# Redesigning a minibinder against PatD

Our target is the heterocyst frequency control protein PatD, from Cyanophyceae.

Target sequence: MIQDYGALIDDLQKQLETLQISITPQSDPASEIVKEWRRSLDEIQKFFQSKIINTNLEITPQNLSLQVEIDKQLKMLNVDLSMLQTSRSQATWQKRHQQACDRFTLLNRYVQMH

Starting binder: NEEKDFELYIQILQLLAELIEVKEKSKEKNSVEGYEKESKILDELLEFFDENGVSDEEEEAIFKIVIKIII

Predicted starting complex, target first:
């Protein structure tokens, strides 16, 4: 079985897209739904840290820089979803939801630049 | 009351101090363990906010500090 860096990045992209599709159409779900989103992000972060950051494959300097940016955005997305979970009004929820959606746009951009 | 408010601020400060310690221990290398500890502290903050009815504005101020610590 062959693991290469491009395949790892494709897997990350698929996981991010699956989560993004779950989140984007929602307009004020129950807190339990947001907790499920956070658990999915936890799995994405574990995959990223264990497989991509700690890869033994040769990585270009550009791809290392992209990894640093993706790491920051995944941590910020974790905060975005935490803020969504505690939102007490629809207006606050909508604002925080848009921030999470914008985060996915940045994440997708950095992943696609690989 | 003021005693409850003071106790709430102390608990927040303790959680933020724990987050700083996790960040300091993980600065050698990003890791699953560091992420899991950060995420657990976020869960404790969320429980705290729910239990004490912290306002959305106060939450945002605290989460801005959290971002500065973890990135």
């Amino acid at each position: 079985m062959i693991q290469d860096y491009g395949a790892l990045i494709d897997d990350l992209q698929k996981q991010l897209e699956t989560l993004q599709i779950s989140i984007t159409p929602q307009s004020d779900p129950a807190s339990e739904i947001v907790k499920e989103w956070r658990r999915s992000l936890d799995e994405i972060q574990k995959f990223f840290q264990s497989k991509i950051i700690n890869t033994n494959l040769e990585i270009t300097p550009q791809n290392l820089s992209l990894q640093v940016e993706i790491d920051k955005q995944l941590k910020m997305l974790n905060v975005d979803l935490s803020m969504l979970q505690t939102s007490r009004s629809q207006a606050t929820w909508q604002k925080r939801h848009q921030q999470a959606c914008d985060r996915f746009t940045l994440l997708n951009r950095y992943v696609q630049m690989h | 009351n003021e005693e409850k408010d003071f106790e709430l601020y102390i608990q927040i400060l303790q959680l933020l101090a724990e987050l700083i310690e996790v960040k300091e221990k993980s600065k050698e290398k990003n890791s699953v363990e560091g992420y899991e500890k950060e995420s657990k502290i976020l869960d404790e903050l969320l429980e705290f906010f729910d239990e004490n009815g912290v306002s959305d504005e106060e939450e945002e101020a605290i989460f801005k500090i959290v971002i500065k610590i973890i990135i």

Every structure and binding effect we discuss is computed, not measured.

## Y35E

We begin in the binder's second helix, where Tyr35 hydrogen-bonds to target Asp42 and leans against Gln45. Against the starting design, this mutant loses on predicted affinity. Glutamate pairs with target Lys75, but it abandons Asp42 and approaches the negative Asp71, probably a poor trade.

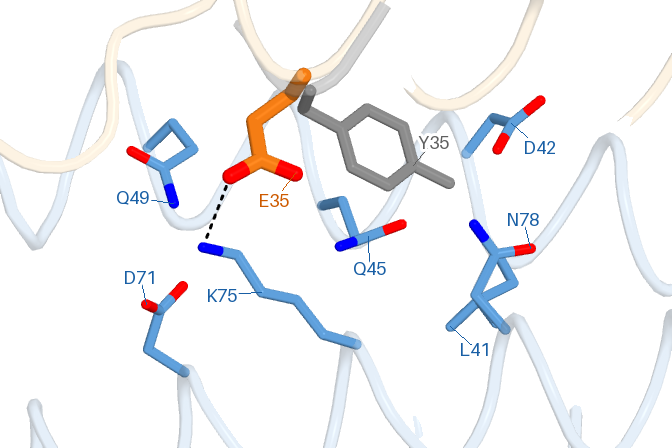
Y35E near target Asp42, Gln45, Asp71 and Lys75, with the old side chain gray, the new one orange and target residues blue. Throughout, dashed lines are the polar contacts of just the one model drawn; the discussion ignores those that don't recur across predictions.

## D50N

Further along that helix, Asp50 has no lasting target contact. With D50N applied, binding is presumably maintained. Asparagine finds a hydrogen bond to target Thr86, apparently worth little, so we keep the start as our working design.

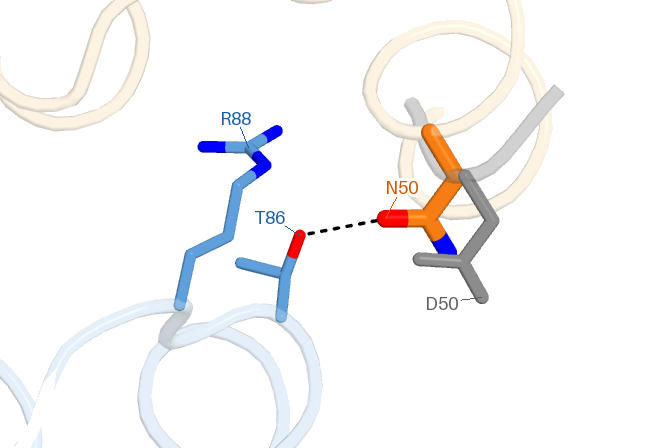
D50N beside target Thr86 and Arg88.

## L42N+F49W+F63I

In the second helix, Leu42 grazes the target and Phe49 makes a backbone hydrogen bond with target Arg88. In the third, Phe63 covers target Val79, Ser82 and Met83. These substitutions render the binder far less sticky in the prediction. No reliable bound arrangement emerges. Losing the aromatic cover may matter, but we cannot single out a cause.

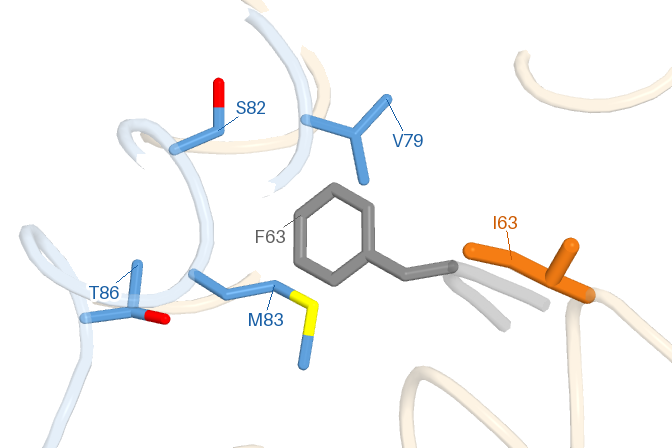
F63I, laid onto the earlier pose, with target Val79, Ser82 and Met83.

## E60T

Glu60, in the third helix, touches target Met83 and forms salt bridges with Lys95 and Arg96. The computed result for E60T is essentially no change in affinity. Threonine still meets Met83 and hydrogen-bonds to Arg96, suggesting that charge here is dispensable. We leave it aside.

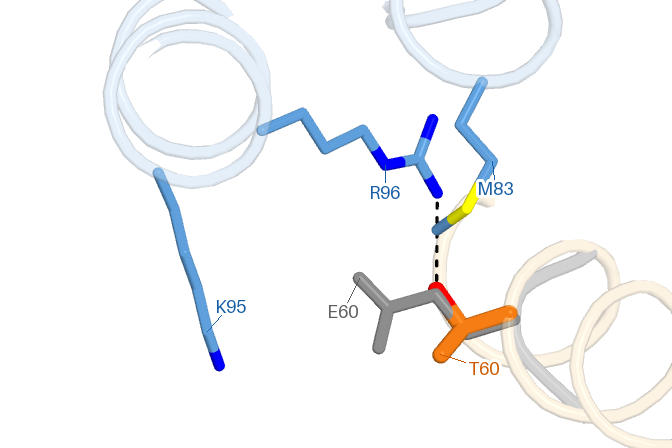
E60T with target Met83, Lys95 and Arg96.

## E38Q+D43L+I67R

In the second helix, Glu38 brushes target Lys75 and Asp43 pairs with Arg38, while third-helix Ile67 rests against target Val79. Our predicted call is that this mutant greatly reduces binding. Leu43 reaches Val79, but Gln38 and Arg67 find no stable partners. Sacrificing both a salt bridge and a hydrophobic contact plausibly explains the drop.

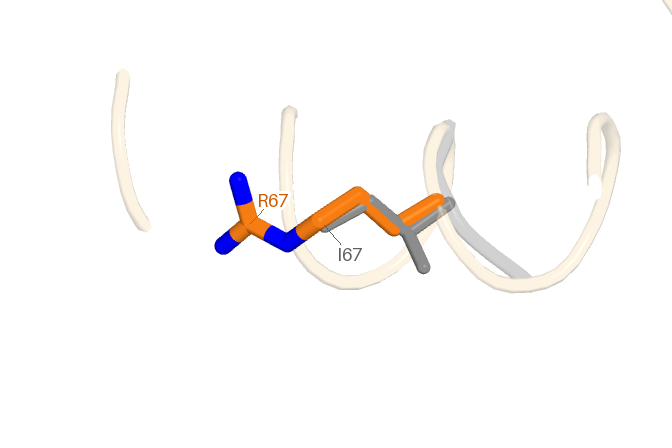
I67R, with the old binder laid onto the new pose and no target residue near enough to draw.

## E59Y

Glu59, in the third helix, hydrogen-bonds to target Thr86 and forms salt bridges with Arg88 and Arg96. Against the working design, E59Y loses heavily on predicted affinity. Tyrosine only lies against Thr86, and the binder's Asp56 loses backbone hydrogen bonds. The ring may be too bulky for this polar corner.

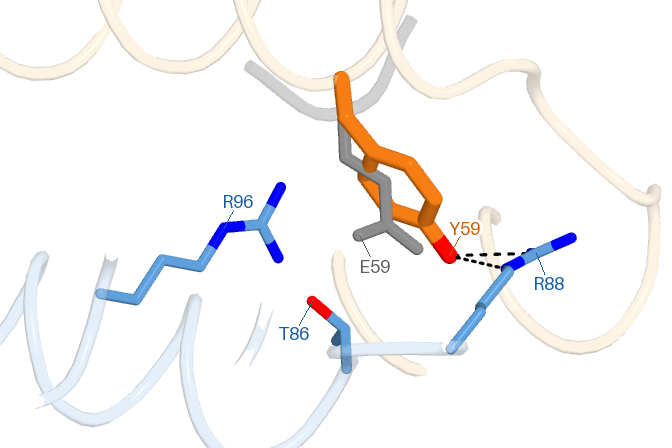
E59Y among target Thr86, Arg88 and Arg96.

## N30D+L46V+E59V

Loop residue Asn30 hydrogen-bonds to target Asp71, second-helix Leu46 contacts target Ser82 and Thr86, and Glu59 holds the arginines we just met. With these substitutions, binding is presumably reduced. The binder shifts: Asp30 has no partner, Val46 retains only Thr86, and Val59 hardly reaches the target. Lost polar contacts are a likely cause.

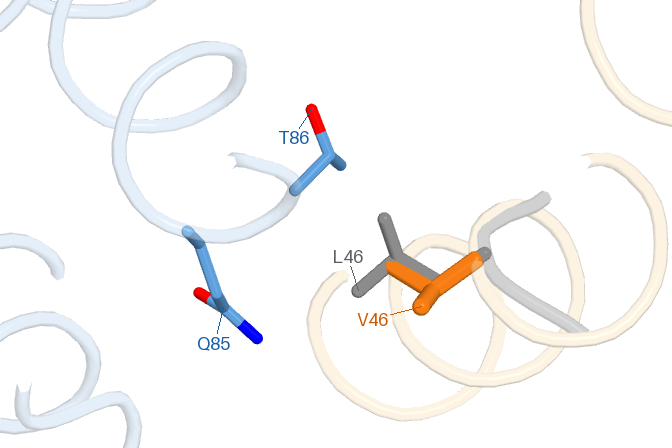
L46V near target Gln85 and Thr86, with the old binder laid onto the new pose.

## V54P

Val54, in the loop between the second and third helices, just skims target Arg88. Proline here makes the modelled binder much less sticky. Its placement becomes uncertain, and so slight a contact cannot explain that. Perhaps proline distorts the turn.

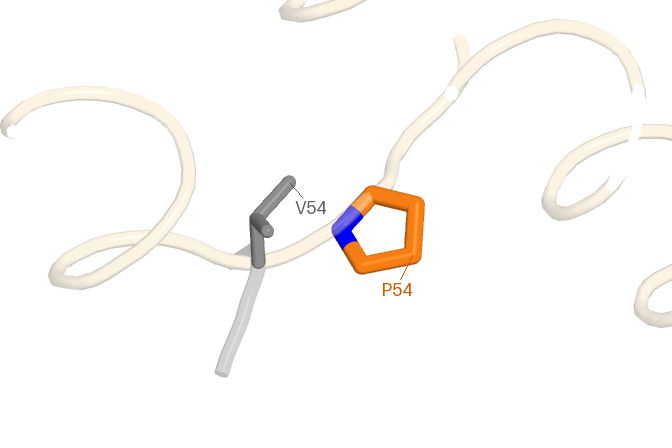
V54P, laid onto the earlier pose, with no target residue near enough to draw.

## E59S

Back to Glu59 and its links to target Thr86, Arg88 and Arg96. For E59S, we compute a gain in affinity. Serine hydrogen-bonds to Arg96, while the binder's Leu46, Phe49 and Asp56 pick up target Gln85, Thr86 and Ser87, respectively. A small polar side chain may let the surfaces settle together as tyrosine and valine would not. This becomes our working design.

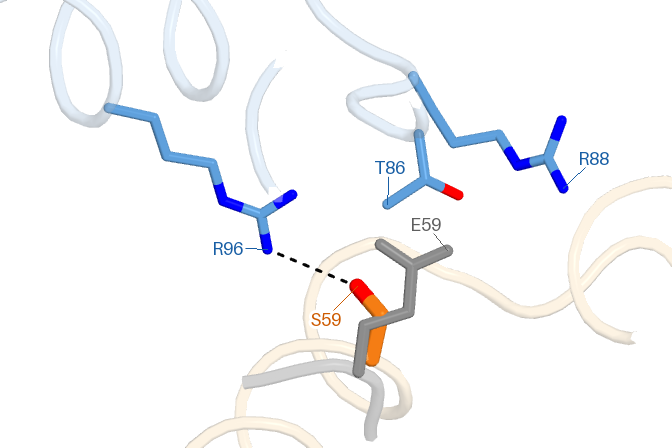
E59S among target Thr86, Arg88 and Arg96.

## S31G

Loop residue Ser31 hydrogen-bonds to target Gln49. The prediction is that S31G does little to binding. Glycine keeps only a glancing contact, so that bond seems expendable. We stay with serine.

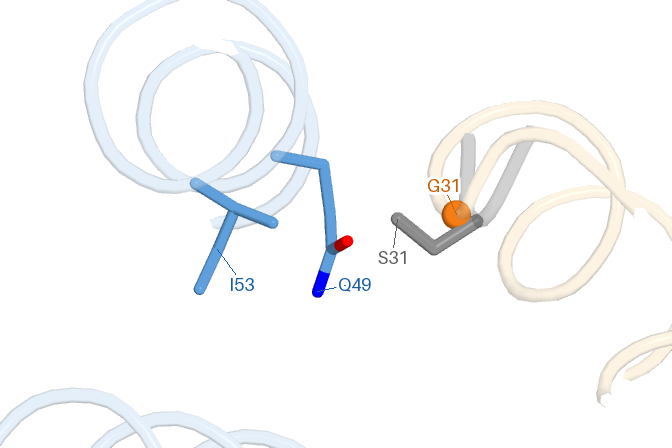
S31G near target Gln49 and Ile53.

## E36D+S39A+D56R

In the second helix, Glu36 pairs with target Lys46 and Ser39 lightly touches Arg38, Asp42 and Asn78. Third-helix Asp56 hydrogen-bonds to target Arg88, Ser89, Thr92 and Arg96. This mutant falls far behind the working design on predicted affinity. No convincing complex forms. Placing arginine among target arginines is a plausible culprit, though it is not tested alone.

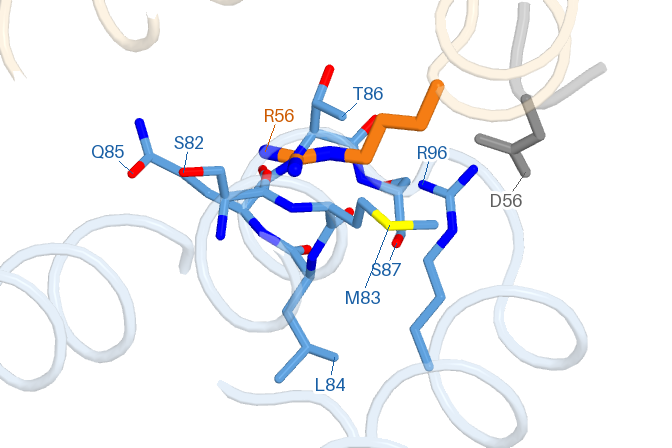
D56R, laid onto the earlier pose, with target Thr86, Ser87 and Arg96.

## Y35T+L46I+I67P

Here Tyr35 contacts target Asp42 and Gln45, Leu46 meets Ser82, Gln85 and Thr86, and Ile67 touches Val79. With all three replaced, binding is presumably maintained. Thr35 hydrogen-bonds to target Gln49, Ile46 adds Arg38, and Pro67 touches Met76 as well as Val79. Gains and losses may cancel, and we carry none forward.

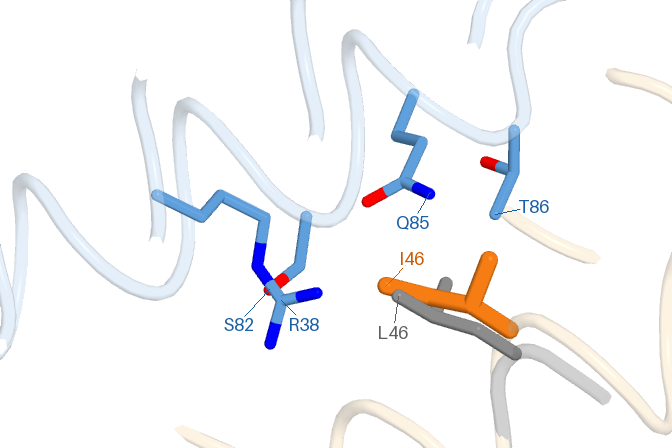
L46I against target Arg38, Ser82, Gln85 and Thr86.

## S31I+D43S+L46F

Ser31 bonds to target Gln49, Asp43 pairs with Arg38, and Leu46 lies along Ser82, Gln85 and Thr86. These substitutions leave the binder less sticky, as modelled. Ile31 makes only faint contact, Ser43 trades the salt bridge for a hydrogen bond, and Phe46 misses Ser82. Weaker charge pairing or a poorly fitting ring could be responsible.

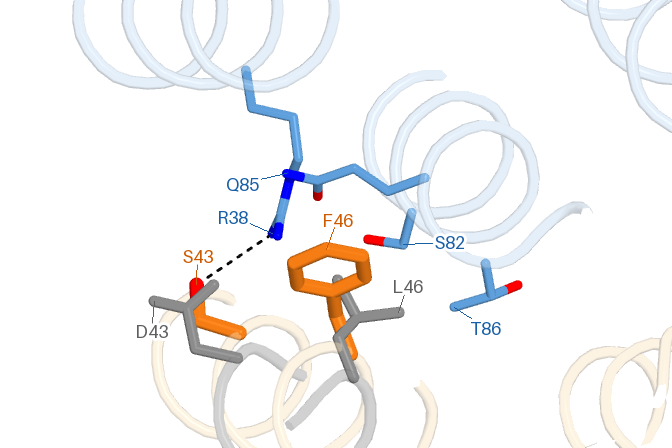
L46F and D43S with target Arg38, Ser82, Gln85 and Thr86.

## L46V+D50N+I71V

Leu46 has those same partners, Asp50 grazes target Arg88, and terminal Ile71 touches target Lys72 and Met76. The computed result is a gain in affinity. Both valines preserve their predecessors' contacts, Asn50 hydrogen-bonds to the target's Gln85 backbone, and the binder's Ser39 gains bonds to target Arg38 and Asp42.

Remember that D50N alone was neutral and L46V appeared in a losing mutant, so context may matter, and no single substitution earns the credit. All three join the working design.

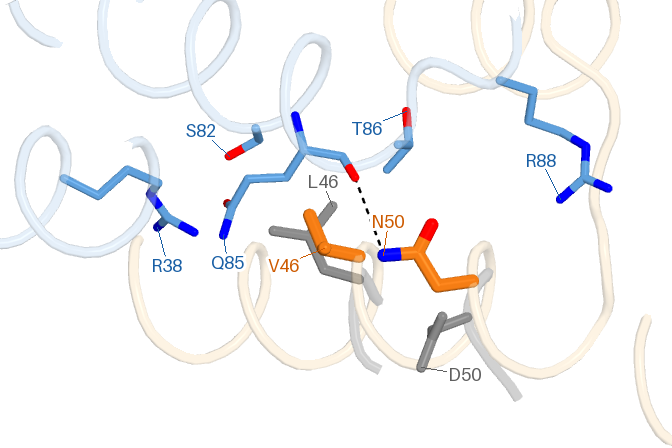
L46V and D50N with target Arg38, Ser82, Gln85, Thr86 and Arg88.

## N30H

By now, loop residue Asn30 has no persistent partner. Our predicted call for N30H is no real effect on binding. Histidine touches target Ile53, probably too peripherally to help, so asparagine stays.

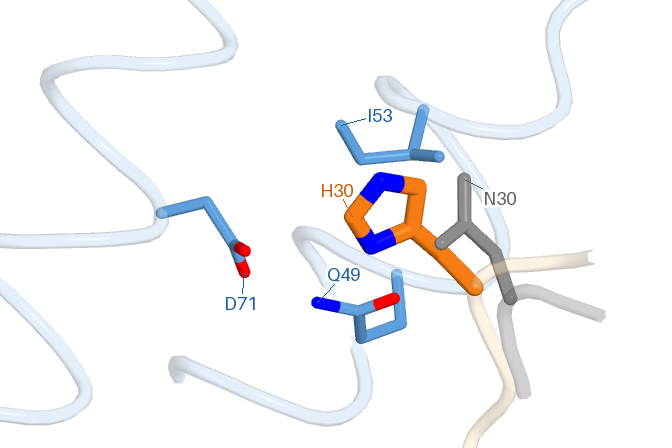
N30H near target Gln49, Ile53 and Asp71.

## Y35Q

Tyr35 now hydrogen-bonds to target Asp42 and Asn78 and contacts Gln45. Against the working design, Y35Q ties on predicted affinity. Glutamine hydrogen-bonds to Gln45, which suggests that a neutral polar group can stand in for the ring. We retain tyrosine.

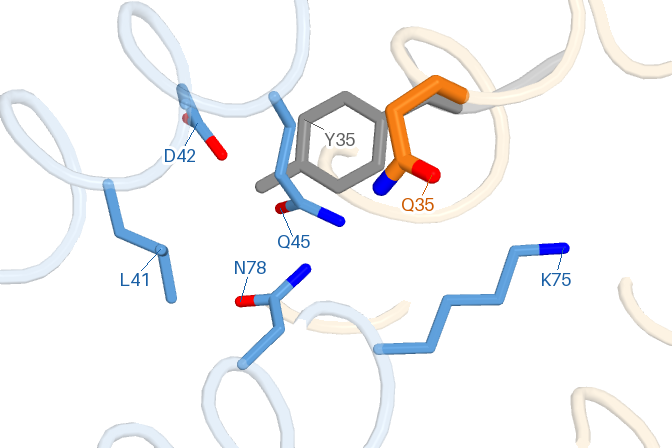
Y35Q with target Asp42, Gln45 and Asn78.

## S39E+E60D+F63H

Ser39 hydrogen-bonds to target Arg38, Asp42 and Asn78, Glu60 pairs with Arg96, and Phe63 spans Val79, Ser82, Met83 and Thr86. With these substitutions, binding is presumably reduced. Asp60 keeps its salt bridge and Glu39 forms one with Arg38, but Glu39 loses Asp42 and His63 covers only Val79 and Met83. A smaller, more polar ring may suit that patch poorly, though the effects are entangled.

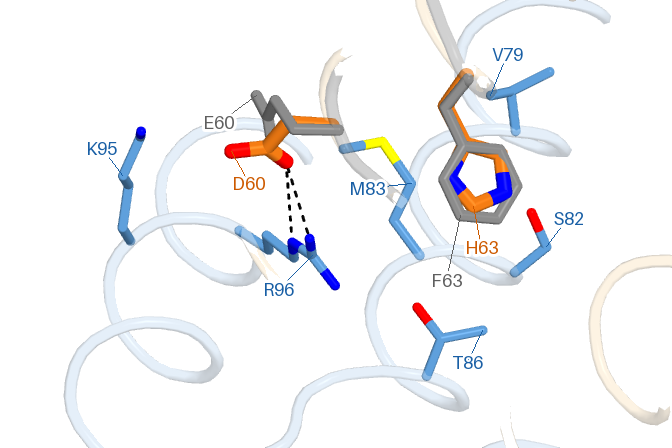
F63H and E60D with target Val79, Ser82, Met83, Thr86 and Arg96.

## D56N

Asp56 nestles against the target's Ser87–Ser89 loop and bonds to Thr92 and Arg96. D56N leaves the modelled binder no more or less sticky. Asparagine loses Ser87 and Ser89 but keeps hydrogen bonds to Arg88, Thr92 and Arg96, so these seem to matter more than charge. Aspartate stays.

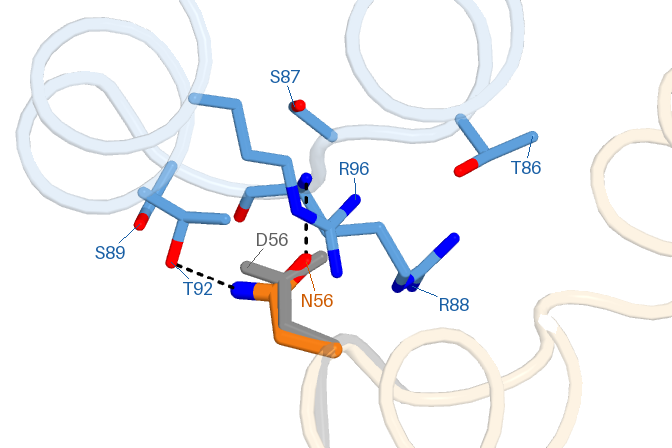
D56N with target Ser87, Arg88, Ser89, Thr92 and Arg96.

## What PatD wants from a binder

Our best design carries L46V+D50N+E59S+I71V and is predicted to bind far better than the start.

Final binder: NEEKDFELYIQILQLLAELIEVKEKSKEKNSVEGYEKESKILDELVEFFNENGVSDEESEAIFKIVIKIIV

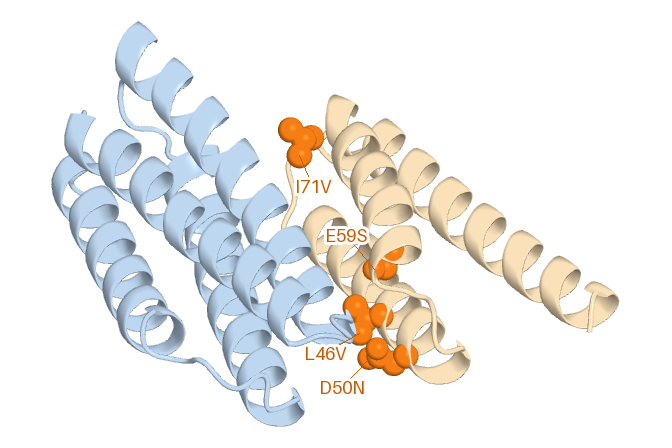
The final complex, with the target pale blue, the binder pale orange and the changed side chains as orange spheres.

The predictions favor hydrophobic cover along the target's Met76–Thr86 stretch: phenylalanine at binder position 63, an aliphatic residue at 46, and nonpolar side chains at 67 and 71. Near target Arg88 and Arg96, they favor compact hydrogen-bonding residues, with serine at 59 the clearest single lesson and aspartate or asparagine at 56.

Around target Arg38, Asp42 and Lys46, they favor keeping the binder's Glu36, Ser39 and Asp43, although these were only changed in combinations, along with a neutral polar residue at 35. Binder positions 30, 31 and 60 look forgiving.

They argue against glutamate at 35, proline at 54 and tyrosine at 59, and more tentatively against arginine at 56 or 67 and replacing the ring at 63.